Reading an antibody interface with oncomodulin

The starting design is an antibody Fv that sits across a helix and an adjoining acidic loop of oncomodulin, a small calcium-binding protein. Every complex described here is modelled, and every binding outcome is a prediction from those models, not a measurement.

Target sequence: MSITDILSADDIAAALQECQDPDTFEPQKFFQTSGLSKMSASQLKDIFQFIDNDQSGYLDEDELKYFLQRFQSDARELTESETKSLMDAADNDGDGKIGADEFQEMVHS

Starting design: VH: QVQLVQSGAEVKKPGASVKVSCKASGYTSTDAFMHWVRQAPGQGLEWMGRISVDVGVTKYAPRLQDRVTMTRDTSTSTVYMELSSLRSEDTAVYYCARSEYGEGAGMPVWGQGTTVTVSS VL: DVVMTQSPLSLPVTLGQPASISCKSSQSLAREGRDTHLNWFQQRPGQSPRRLIYKVSNRDSGVPDRFSGSGSGTDFTLKISRVEAEDVGVYYCMQGIHLPYTFGQGTRLEIK

The predicted pose of the binder on its target:
């Protein structure tokens, strides 16, 4: 599937523009502007599978670094600080992995 | 190995706040979570929240989120837990505990505990 | 919140005999491709909790091999093969997967 089957391309572009500079990514603001915060649990599960590039069932720090690029391929990488902050906010058990349920909880928090 | 040393006992009146410190010594990295767990007299253990030492991201137990604040000072390897609007039921021993990032929330290392007594 | 229910809550045991403590979670702690962070702690009288077991069955450093953990899903067990006098205290299970992390009520082990 394409991410624009679920999210508006205009909303994605707006969300990416809001955090285009390093260390300006704010997860909750991104989720609101991109439209992720309005998605159902089923839609977020589909988006998670799209973001989970290697289909391992979880996102680790190496994958999370490229989070923005899953929405637009030429987007910047997250900084090390942004990646760690996003991981720590979502990784409920502290094992360095984000599952589909943890992703959904973070988006709707 | 890593040791956690907590600040001393506190006696408070209802409505006050308390701030307990937890200093890590020995070999330590900032790639860790510090947890706070409390135990009322004769009762079990209650997880209060955690803070990531490196970036300061916090997660609080919902029952306490309106009253608890956790902070850290990486230059002194110290984390703090502040509990406001104290009530008599907040009388407990407050423990800090450490888990390493990526190893899960098992809390292998605990502080000695800080007794907080709330009495009128 | 995930409720962790221990049984028995009071466990009198004769020295040298085995002991078994049950811990049941209100929802499955199993996850595809990820560890089950089910932990056991011992709290001796007047002391801080001490971790005994992590990830269901792994003994922490310095924990005697008479302690073992097992289980999956919702049902977990801590066993002591031969109880010694130093084992007196309260034992807690804890799930470290779902926020807030939650402990069982505790099992008081005593020598009878």
């Amino acid at each position: 599937m394409s991410i624009t089957d679920i999210l508006s391309a205009d909303d994605i572009a707006a969300a990416l523009q809001e955090c285009q500079d390093p260390d300006t990514f704010e997860p909750q603001k991104f989720f609101q502007t991109s439209g992720l915060s309005k998605m159902s649990a089923s839609q977020l599960k589909d988006i998670f599978q799209f973001i989970d590039n290697d289909q391992s069932g979880y996102l680790d720090e190496d994958e999370l670094k490229y989070f923005l690029q899953r929405f637009q391929s030429d987007a910047r990488e997250l900084t090390e600080s942004e990646t760690k902050s996003l991981m720590d906010a979502a990784d409920n058990d502290g094992d360095g992995k984000i599952g589909a349920d943890e992703f959904q909880e973070m988006v709707h928090s | 190995q890593v040791q956690l040393v907590q600040s001393g006992a506190e006696v408070k009146k209802p409505g006050a706040s308390v701030k307990v410190s937890c200093k890590a010594s020995g070999y330590t990295s900032t790639d860790a979570f510090m947890h706070w767990v409390r135990q009322a007299p004769g009762q079990g253990l209650e997880w209060m929240g955690r803070i990531s030492v490196d970036v300061g991201v916090t997660k609080y137990a919902p029952r306490l989120q309106d009253r608890v604040t956790m902070t850290r000072d990486t230059s002194t390897s110290t984390v703090y837990m502040e509990l406001s609007s104290l009530r008599s039921e907040d009388t407990a021993v407050y423990y800090c505990a450490r888990s390493e990032y990526g190893e899960g929330a098992g809390m292998p290392v605990w502080g000695q505990g800080t007794t907080v007594t709330v009495s009128s | 919140d995930v409720v962790m229910t221990q049984s028995p809550l009071s466990l009198p045991v004769t020295l040298g005999q085995p002991a078994s403590i049950s811990c049941k979670s209100s929802q499955s702690l199993a996850r595809e491709g990820r560890d089950t962070h089910l932990n056991w702690f011992q709290q001796r009288p007047g002391q801080s909790p001490r971790r005994l077991i992590y990830k269901v069955s792994n003994r922490d450093s310095g924990v005697p091999d008479r302690f073992s953990g097992s289980g999956s899903g919702t049902d977990f067990t801590l066993k002591i093969s031969r109880v010694e006098a130093e084992d007196v205290g309260v034992y807690y299970c804890m799930q470290g997967i779902h926020l807030p992390y939650t402990f069982g009520q505790g099992t008081r082990l005593e020598i009878k």

Numbering is sequential along each chain. Binder residues are marked VH or VL, and unmarked numbered residues belong to the target.

On the helix, VH Asp31 and VH Asp54 form salt bridges with Lys84, while VH Ser52 hydrogen-bonds to Asp88 and VH Phe33 rests against it. VH Val55 and VH Val57 cover the neighbouring surface. Along the loop, the CDR-H3 backbone pairs with Asp93 and Gly94, and VL Arg31 and VL Arg34 meet acidic side chains. This design is the current lead until a mutant outranks it.

Is the VL Gly33Asn mutant a stronger binder? No, it is predicted to bind about as well. The CDR-L1 glycine has no lasting contact with the target, whereas asparagine hydrogen-bonds to the backbone of Ser56. A peripheral bond like this may only repay the cost of displacing water.

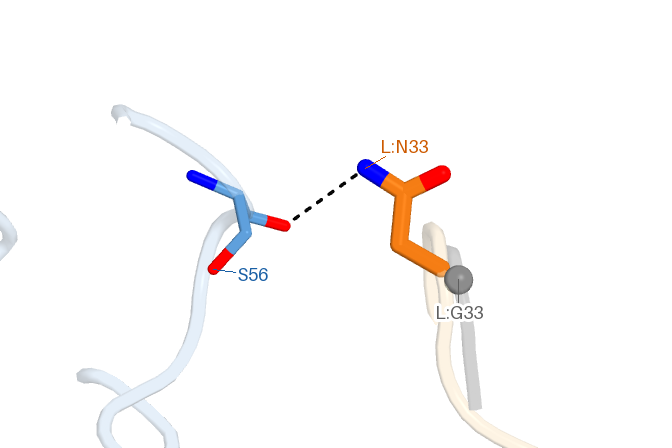
VL Gly33Asn beside Ser56, with the old side chain in gray, the new one in orange and target residues in blue. Here and below, any dashes link polar atoms that lie close in one sampled model; a bond that most other predictions lack is treated as absent in the text.

What's the likely effect of VL Leu99Ile? No real change in binding is predicted. Both isomers lie against Asn92 from CDR-L3, and a new hydrogen bond from VH Lys59 to that residue brings no evident benefit. Leucine stays.

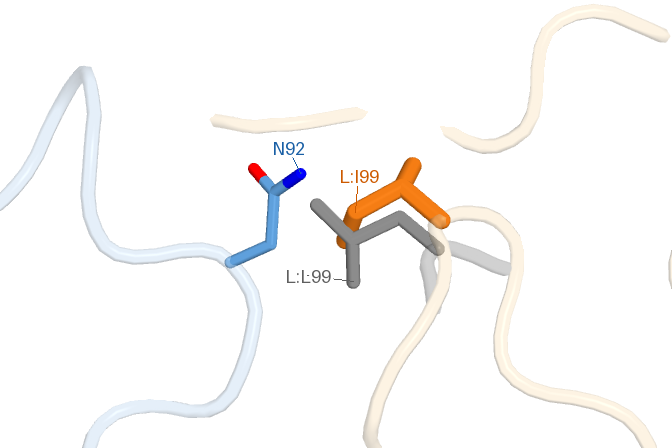
VL Leu99Ile beside Asn92.

How does binding shift, if at all, with VH Tyr101Ile + VH Ala105Ser? It shifts upward in the prediction, and this mutant becomes the current lead. In CDR-H3, tyrosine lies against Lys84, Met87 and Gly96, while isoleucine only grazes Asp88, Asp91, Gly94 and Gly96. Serine keeps alanine's backbone hydrogen bond with Asp93 and also nestles against that residue. A small polar side chain plausibly suits the acidic loop, but neither substitution can be credited separately.

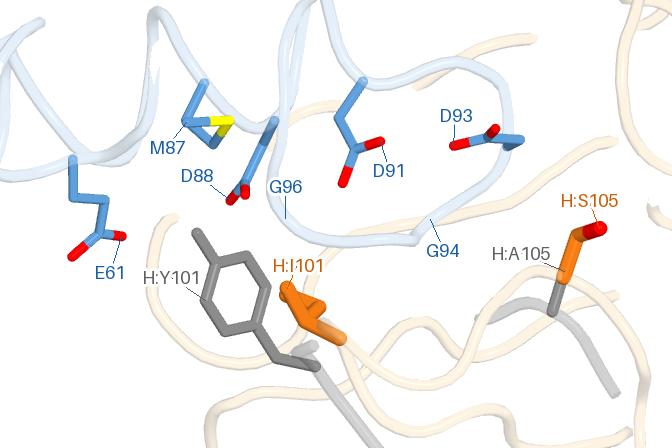
VH Tyr101Ile + VH Ala105Ser among target residues including Met87, Asp88, Asp93 and Gly96.

Would VH Ser52Thr make the binder better? Probably not; predicted binding is worse, so serine stays. Threonine preserves this CDR-H2 position's hydrogen bond to Asp88, but VH Phe33 moves from Asp88 to Gly94, VH Val57 leaves Ala89, and VH Ser105 loosens against Asp93. The added methyl group seems to disturb a closely fitted site.

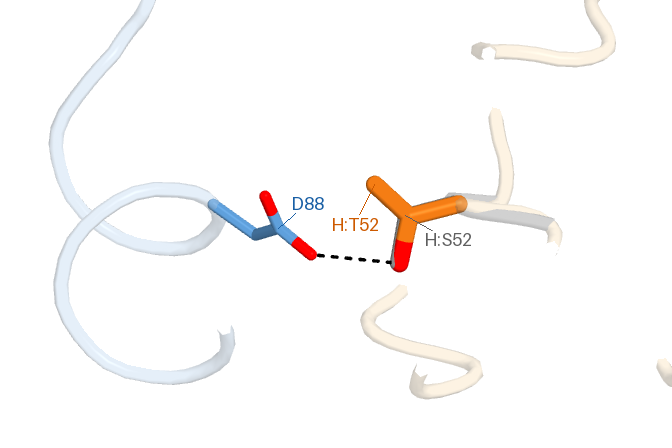
VH Ser52Thr beside Asp88.

Is the VH Val55Gln mutant a stronger binder? Yes, it is predicted to be stronger, and it becomes the current lead. Just before this substitution, the CDR-H2 valine touches only Lys84. Glutamine extends along Ser81, Lys84 and Ser85 and hydrogen-bonds to the serines. Its length and amide group appear to suit a polar helix face that valine can merely lean on.

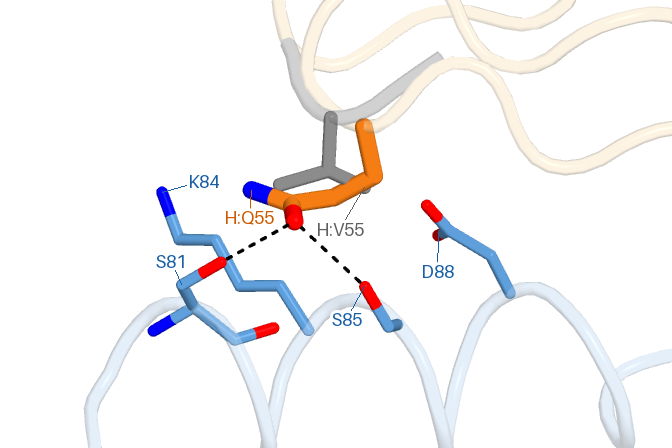
VH Val55Gln beside Ser81, Lys84, Ser85 and Asp88.

What's the likely effect of VH Gln55Thr + VL Gly96Lys? A large loss in binding is predicted, and both are dropped. Threonine trades glutamine's bonds to Ser81 and Ser85 for bonding to Asp88. In CDR-L3, lysine bonds to the backbone of Asp93, a residue glycine only brushes, while VH Gly104 and VH Ser105 lose their backbone pairing with Gly94 and Asp93. The new bulk may displace CDR-H3, though either substitution could contribute to the loss.

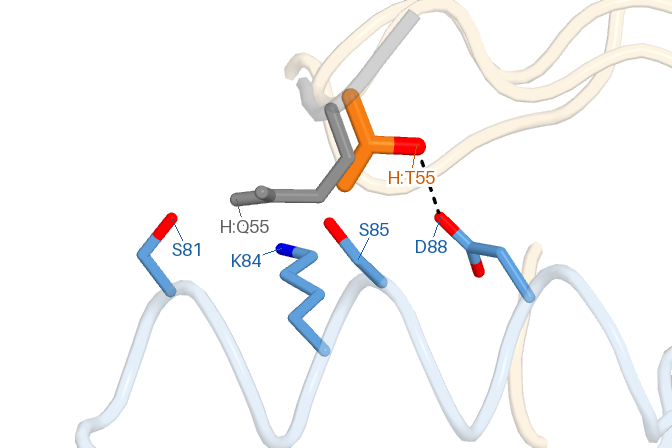
VH Gln55Thr beside Ser81, Lys84, Ser85 and Asp88.

Does binding shift with VL His37Ser? The prediction shows no real shift, so the current lead keeps histidine. Serine gives up this CDR-L1 position's contact with Asp93. Meanwhile VL Arg31 gains a salt bridge to Asp95 and VL Arg34 bonds to the Lys97 backbone, which may compensate.

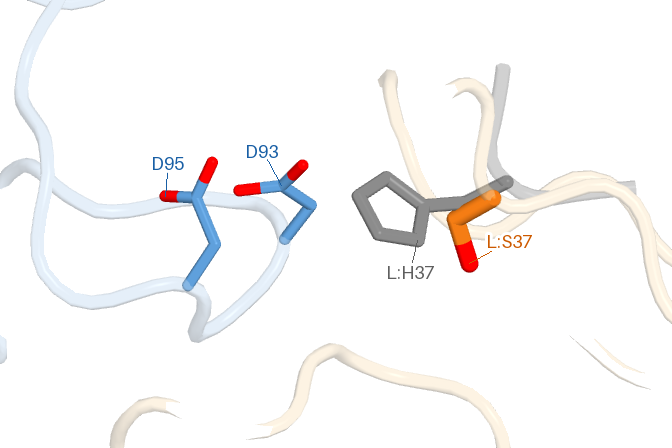
VL His37Ser near Asp93 and Asp95.

Would VH Phe33Arg + VL Leu99Phe make the binder better? Probably not; it looks far worse in the model and is set aside. In CDR-H1, arginine replaces the ring's packing against Asp88 with hydrogen bonds to the backbone of Asp88 and Asp91. VH Arg50 loses its own bond to Asp88, suggesting that the arginines compete. The new VL phenylalanine only skims Asn92 and Glu105, so the cause may lie in either chain.

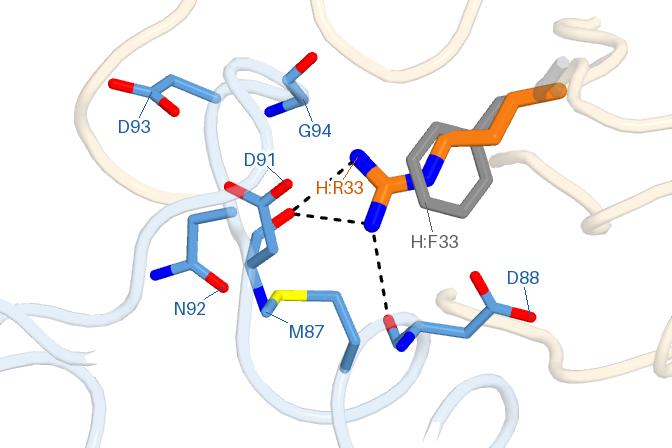
VH Phe33Arg near Met87, Asp88 and the loop from Asp91 to Gly94.

Is the VH Val57Phe + VL His37Leu mutant a stronger binder? No, it is predicted to be much weaker, and neither substitution is kept. Phenylalanine in CDR-H2 retains valine's contact with Ser85 and Asp88 but misses Ala89, while leucine rests on Asp93 as histidine does. VH Phe33 and VH Arg50 lose their hold on Asp88, and VH Gln55 its bond to Ser81. The ring may be too bulky for the helix face, although this pair does not isolate it.

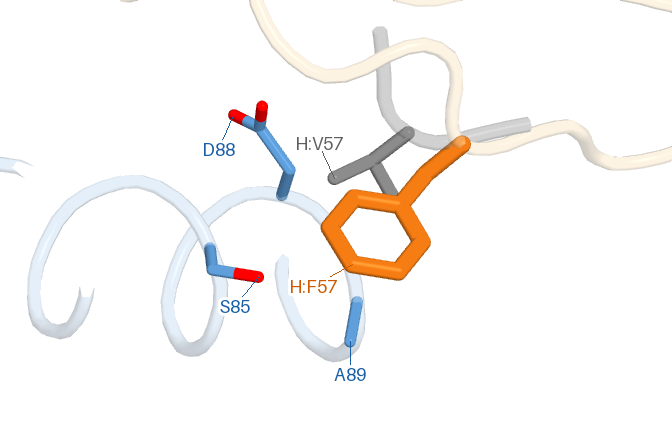
VH Val57Phe beside Ser85, Asp88 and Ala89.

What's the likely effect of VH Gln55Val + VH Val57Ile? A loss in binding is expected, so the current lead stands. Isoleucine covers Ser85, Asp88 and Ala89 just as valine does. Restoring VH Val55 removes the bonds to Ser81 and Ser85 and reverses an earlier gain, which is probably enough to explain the result.

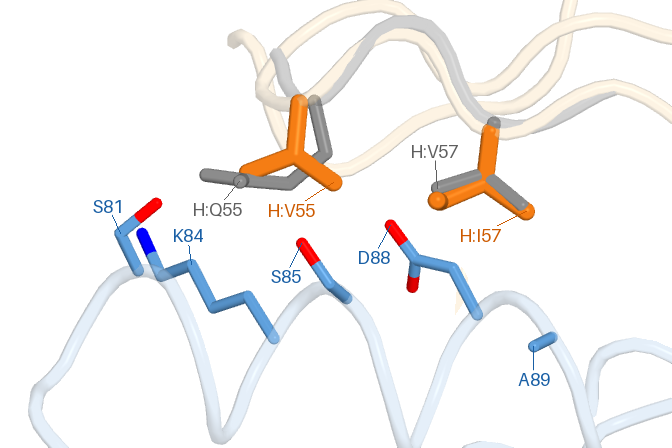
VH Gln55Val + VH Val57Ile along Ser81, Lys84, Ser85, Asp88 and Ala89.

How does binding shift, if at all, with VH Glu103Lys? Computed binding stays about level, and glutamate remains. This CDR-H3 residue goes from brushing Gly94 to pairing with it backbone to backbone. Lysine finds no salt bridge, which may be why reversing the charge does so little even beside an acidic loop.

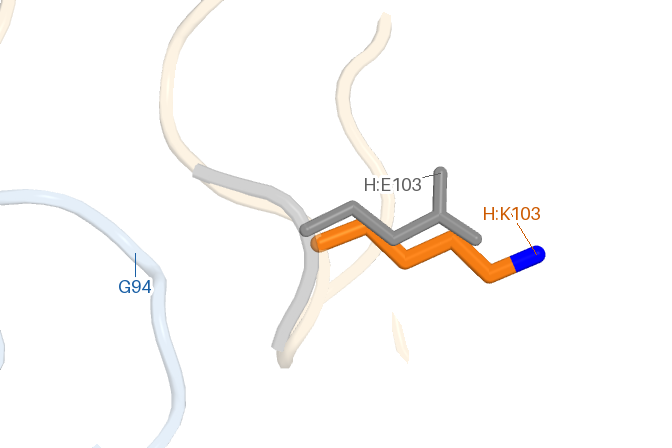
VH Glu103Lys beside Gly94.

Would VH Val57Tyr + VL Arg34Ser make the binder better? Probably not; the prediction is far worse, and the pair is discarded. Serine has no lasting target contact, forfeiting arginine's salt bridges to Asp93, Asp95 and Glu102. Tyrosine loses touch with Ser85, and VH Gln55 also stops packing there. Lost charge pairing and crowding at the helix are both plausible causes.

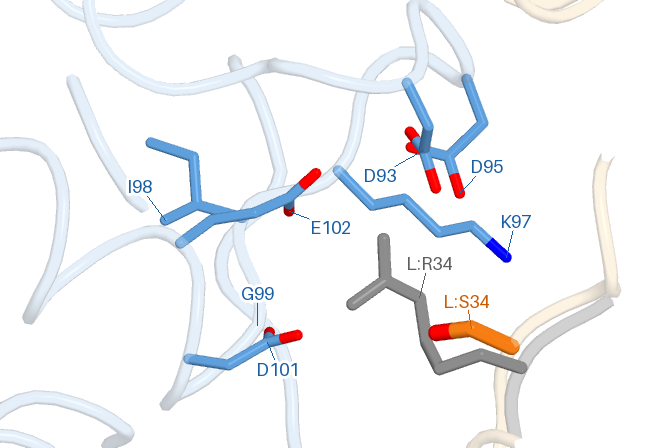
VL Arg34Ser near target residues including Asp93, Asp95, Lys97 and Glu102.

Is the VL Leu99Ile mutant a stronger binder when made from the current lead? No, it is again predicted to bind about as well, and leucine stays. Either side chain rests against Asn92, so this contact seems indifferent to where the chain branches.

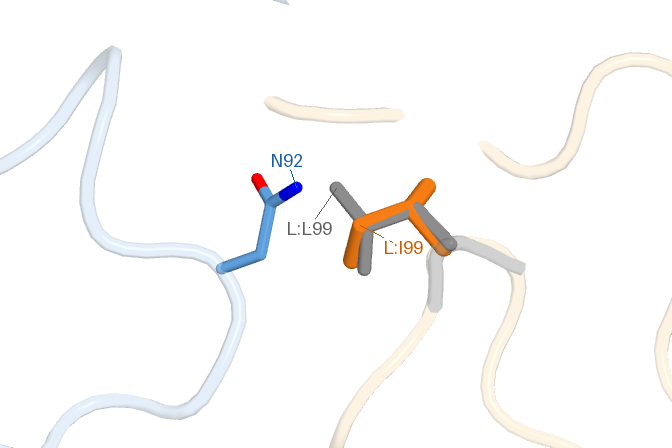
VL Leu99Ile next to Asn92.

What's the likely effect of VH Gln55Val + VL Ile97Phe? The model predicts a loss in binding, and neither is carried forward. In CDR-L3, isoleucine hardly reaches Asn92 and Asp93, whereas phenylalanine lies against them and Glu102. VL Arg31 adds a salt bridge to Asp101, and VL His37 a hydrogen bond to Asp93. Valine, however, again gives up the bonds to Ser81 and Ser85, and the added VL contacts apparently fail to make up for it.

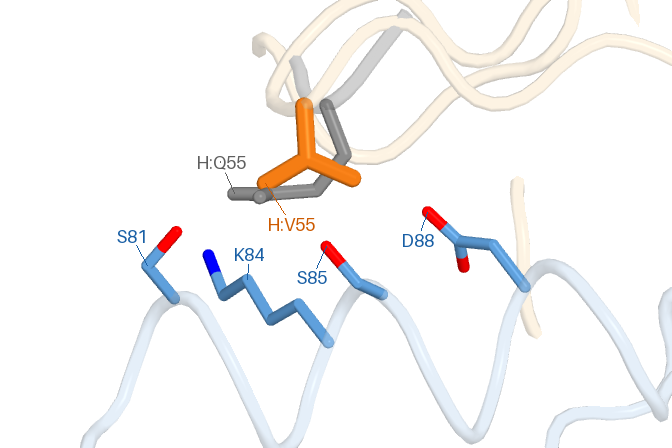
VH Gln55Val beside Ser81, Lys84, Ser85 and Asp88.

Does binding shift with VH Ile101Arg + VL His37Ser? It is predicted to shift upward, and this mutant becomes the current lead. Arginine replaces isoleucine's glancing contacts with a salt bridge to Asp88, although it sits near the positive Lys84 and VH Asp54 now lies near the negative Asp88. Serine scarcely reaches Asp93, while VL Arg31 gains a salt bridge to Asp95 and VH Glu103 a backbone bond with Gly94. Because VL His37Ser alone makes little difference, arginine is the likelier source of the gain, though the two may cooperate.

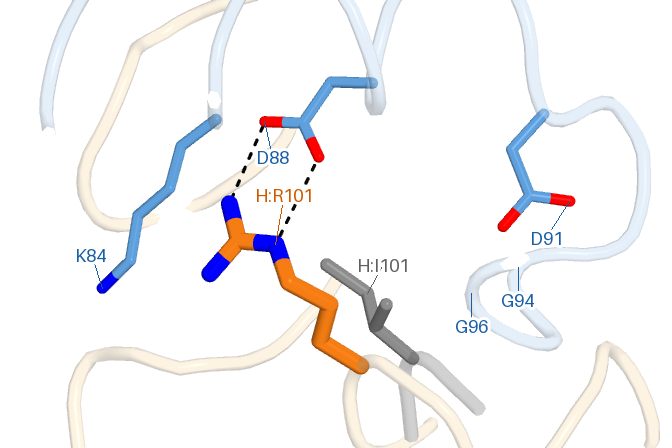
VH Ile101Arg among Lys84, Asp88, Asp91, Gly94 and Gly96.

Would VH Ser52Leu + VL Ile97Leu make the binder better? Probably not; modelled binding is far worse, so the current lead holds. The VH leucine touches Asp88 but cannot supply serine's hydrogen bond, and VH Phe33 and VH Arg50 lose their interactions there too. New contacts, including a salt bridge from VH Arg101 to Glu61, do not rescue it. The VL leucine stays as marginal as isoleucine, so crowding around Asp88 is the likelier cause, in keeping with VH Ser52Thr.

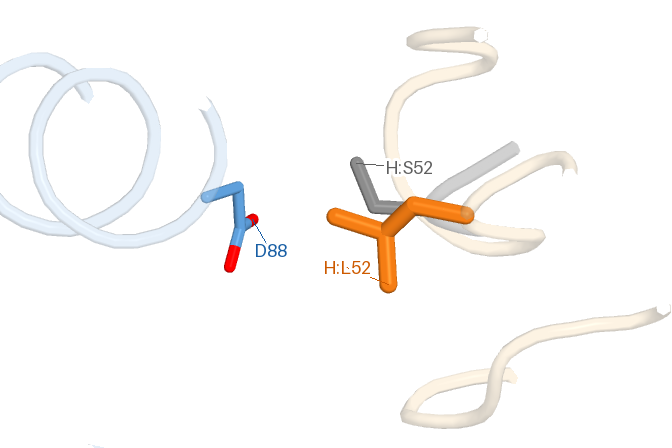
VH Ser52Leu beside Asp88.

Is the VH Gln55Thr + VL Gly96Val mutant a stronger binder? No, it is predicted to be much weaker and is not kept. Threonine again bonds to Asp88 instead of Ser81 and Ser85. Valine presses against Asp93 and VH Arg101 gains a salt bridge to Asp91, but VH Glu103 and VH Gly104 lose their backbone pairing with Gly94. Both replacements of VL Gly96 thus coincide with a loosened CDR-H3, though neither is seen without the threonine.

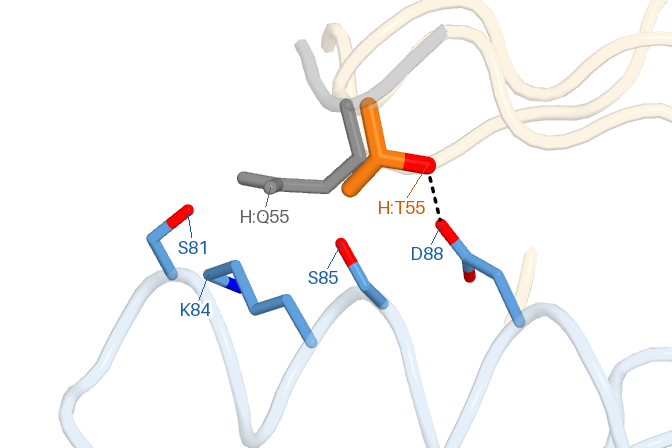
VH Gln55Thr near Ser81, Lys84, Ser85 and Asp88.

The best design overall carries VH Val55Gln + VH Tyr101Arg + VH Ala105Ser + VL His37Ser. It is predicted to bind far better than the starting design, and its interface is modelled with confidence.

Final design: VH: QVQLVQSGAEVKKPGASVKVSCKASGYTSTDAFMHWVRQAPGQGLEWMGRISVDQGVTKYAPRLQDRVTMTRDTSTSTVYMELSSLRSEDTAVYYCARSERGEGSGMPVWGQGTTVTVSS VL: DVVMTQSPLSLPVTLGQPASISCKSSQSLAREGRDTSLNWFQQRPGQSPRRLIYKVSNRDSGVPDRFSGSGSGTDFTLKISRVEAEDVGVYYCMQGIHLPYTFGQGTRLEIK

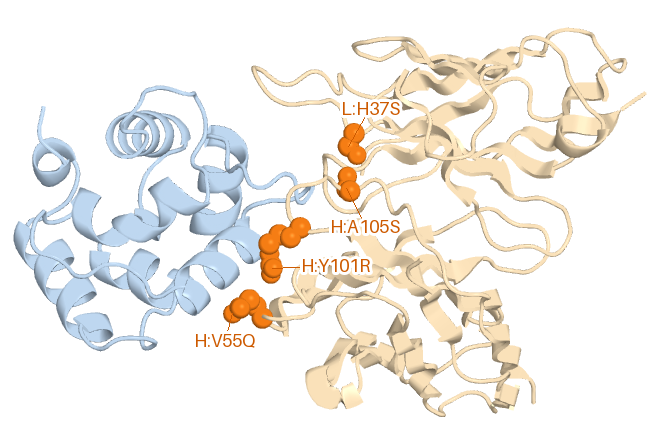
The whole final complex, with oncomodulin in pale blue, the binder in pale orange and side chains that differ from the start as orange spheres.

Against the helix, the predictions favor a long hydrogen-bonding side chain at VH Gln55, a small hydroxyl at VH Ser52 and, at least alongside VL Ser37, a positive charge at VH Arg101 facing Asp88. VH Phe33 and VH Val57 supply packing, VH Asp31 and VH Asp54 pair with Lys84, and VH Arg50, VH Lys59 and VL Tyr101 bond to the target's backbone. At the acidic loop, the favored designs keep VL Arg31 and VL Arg34 for salt bridges and hold VH Gly102 through VH Ser105 close enough for backbone pairing.

The predictions argue against enlarging VH Ser52 or shortening VH Gln55. Less certainly, since the evidence comes from paired substitutions, they disfavor bulk at VH Val57 or VL Gly96 and replacement of VH Phe33 or VL Arg34. Extra contacts at the rim earn little predicted benefit, so the hold on Asp88 and the neighbouring loop comes first.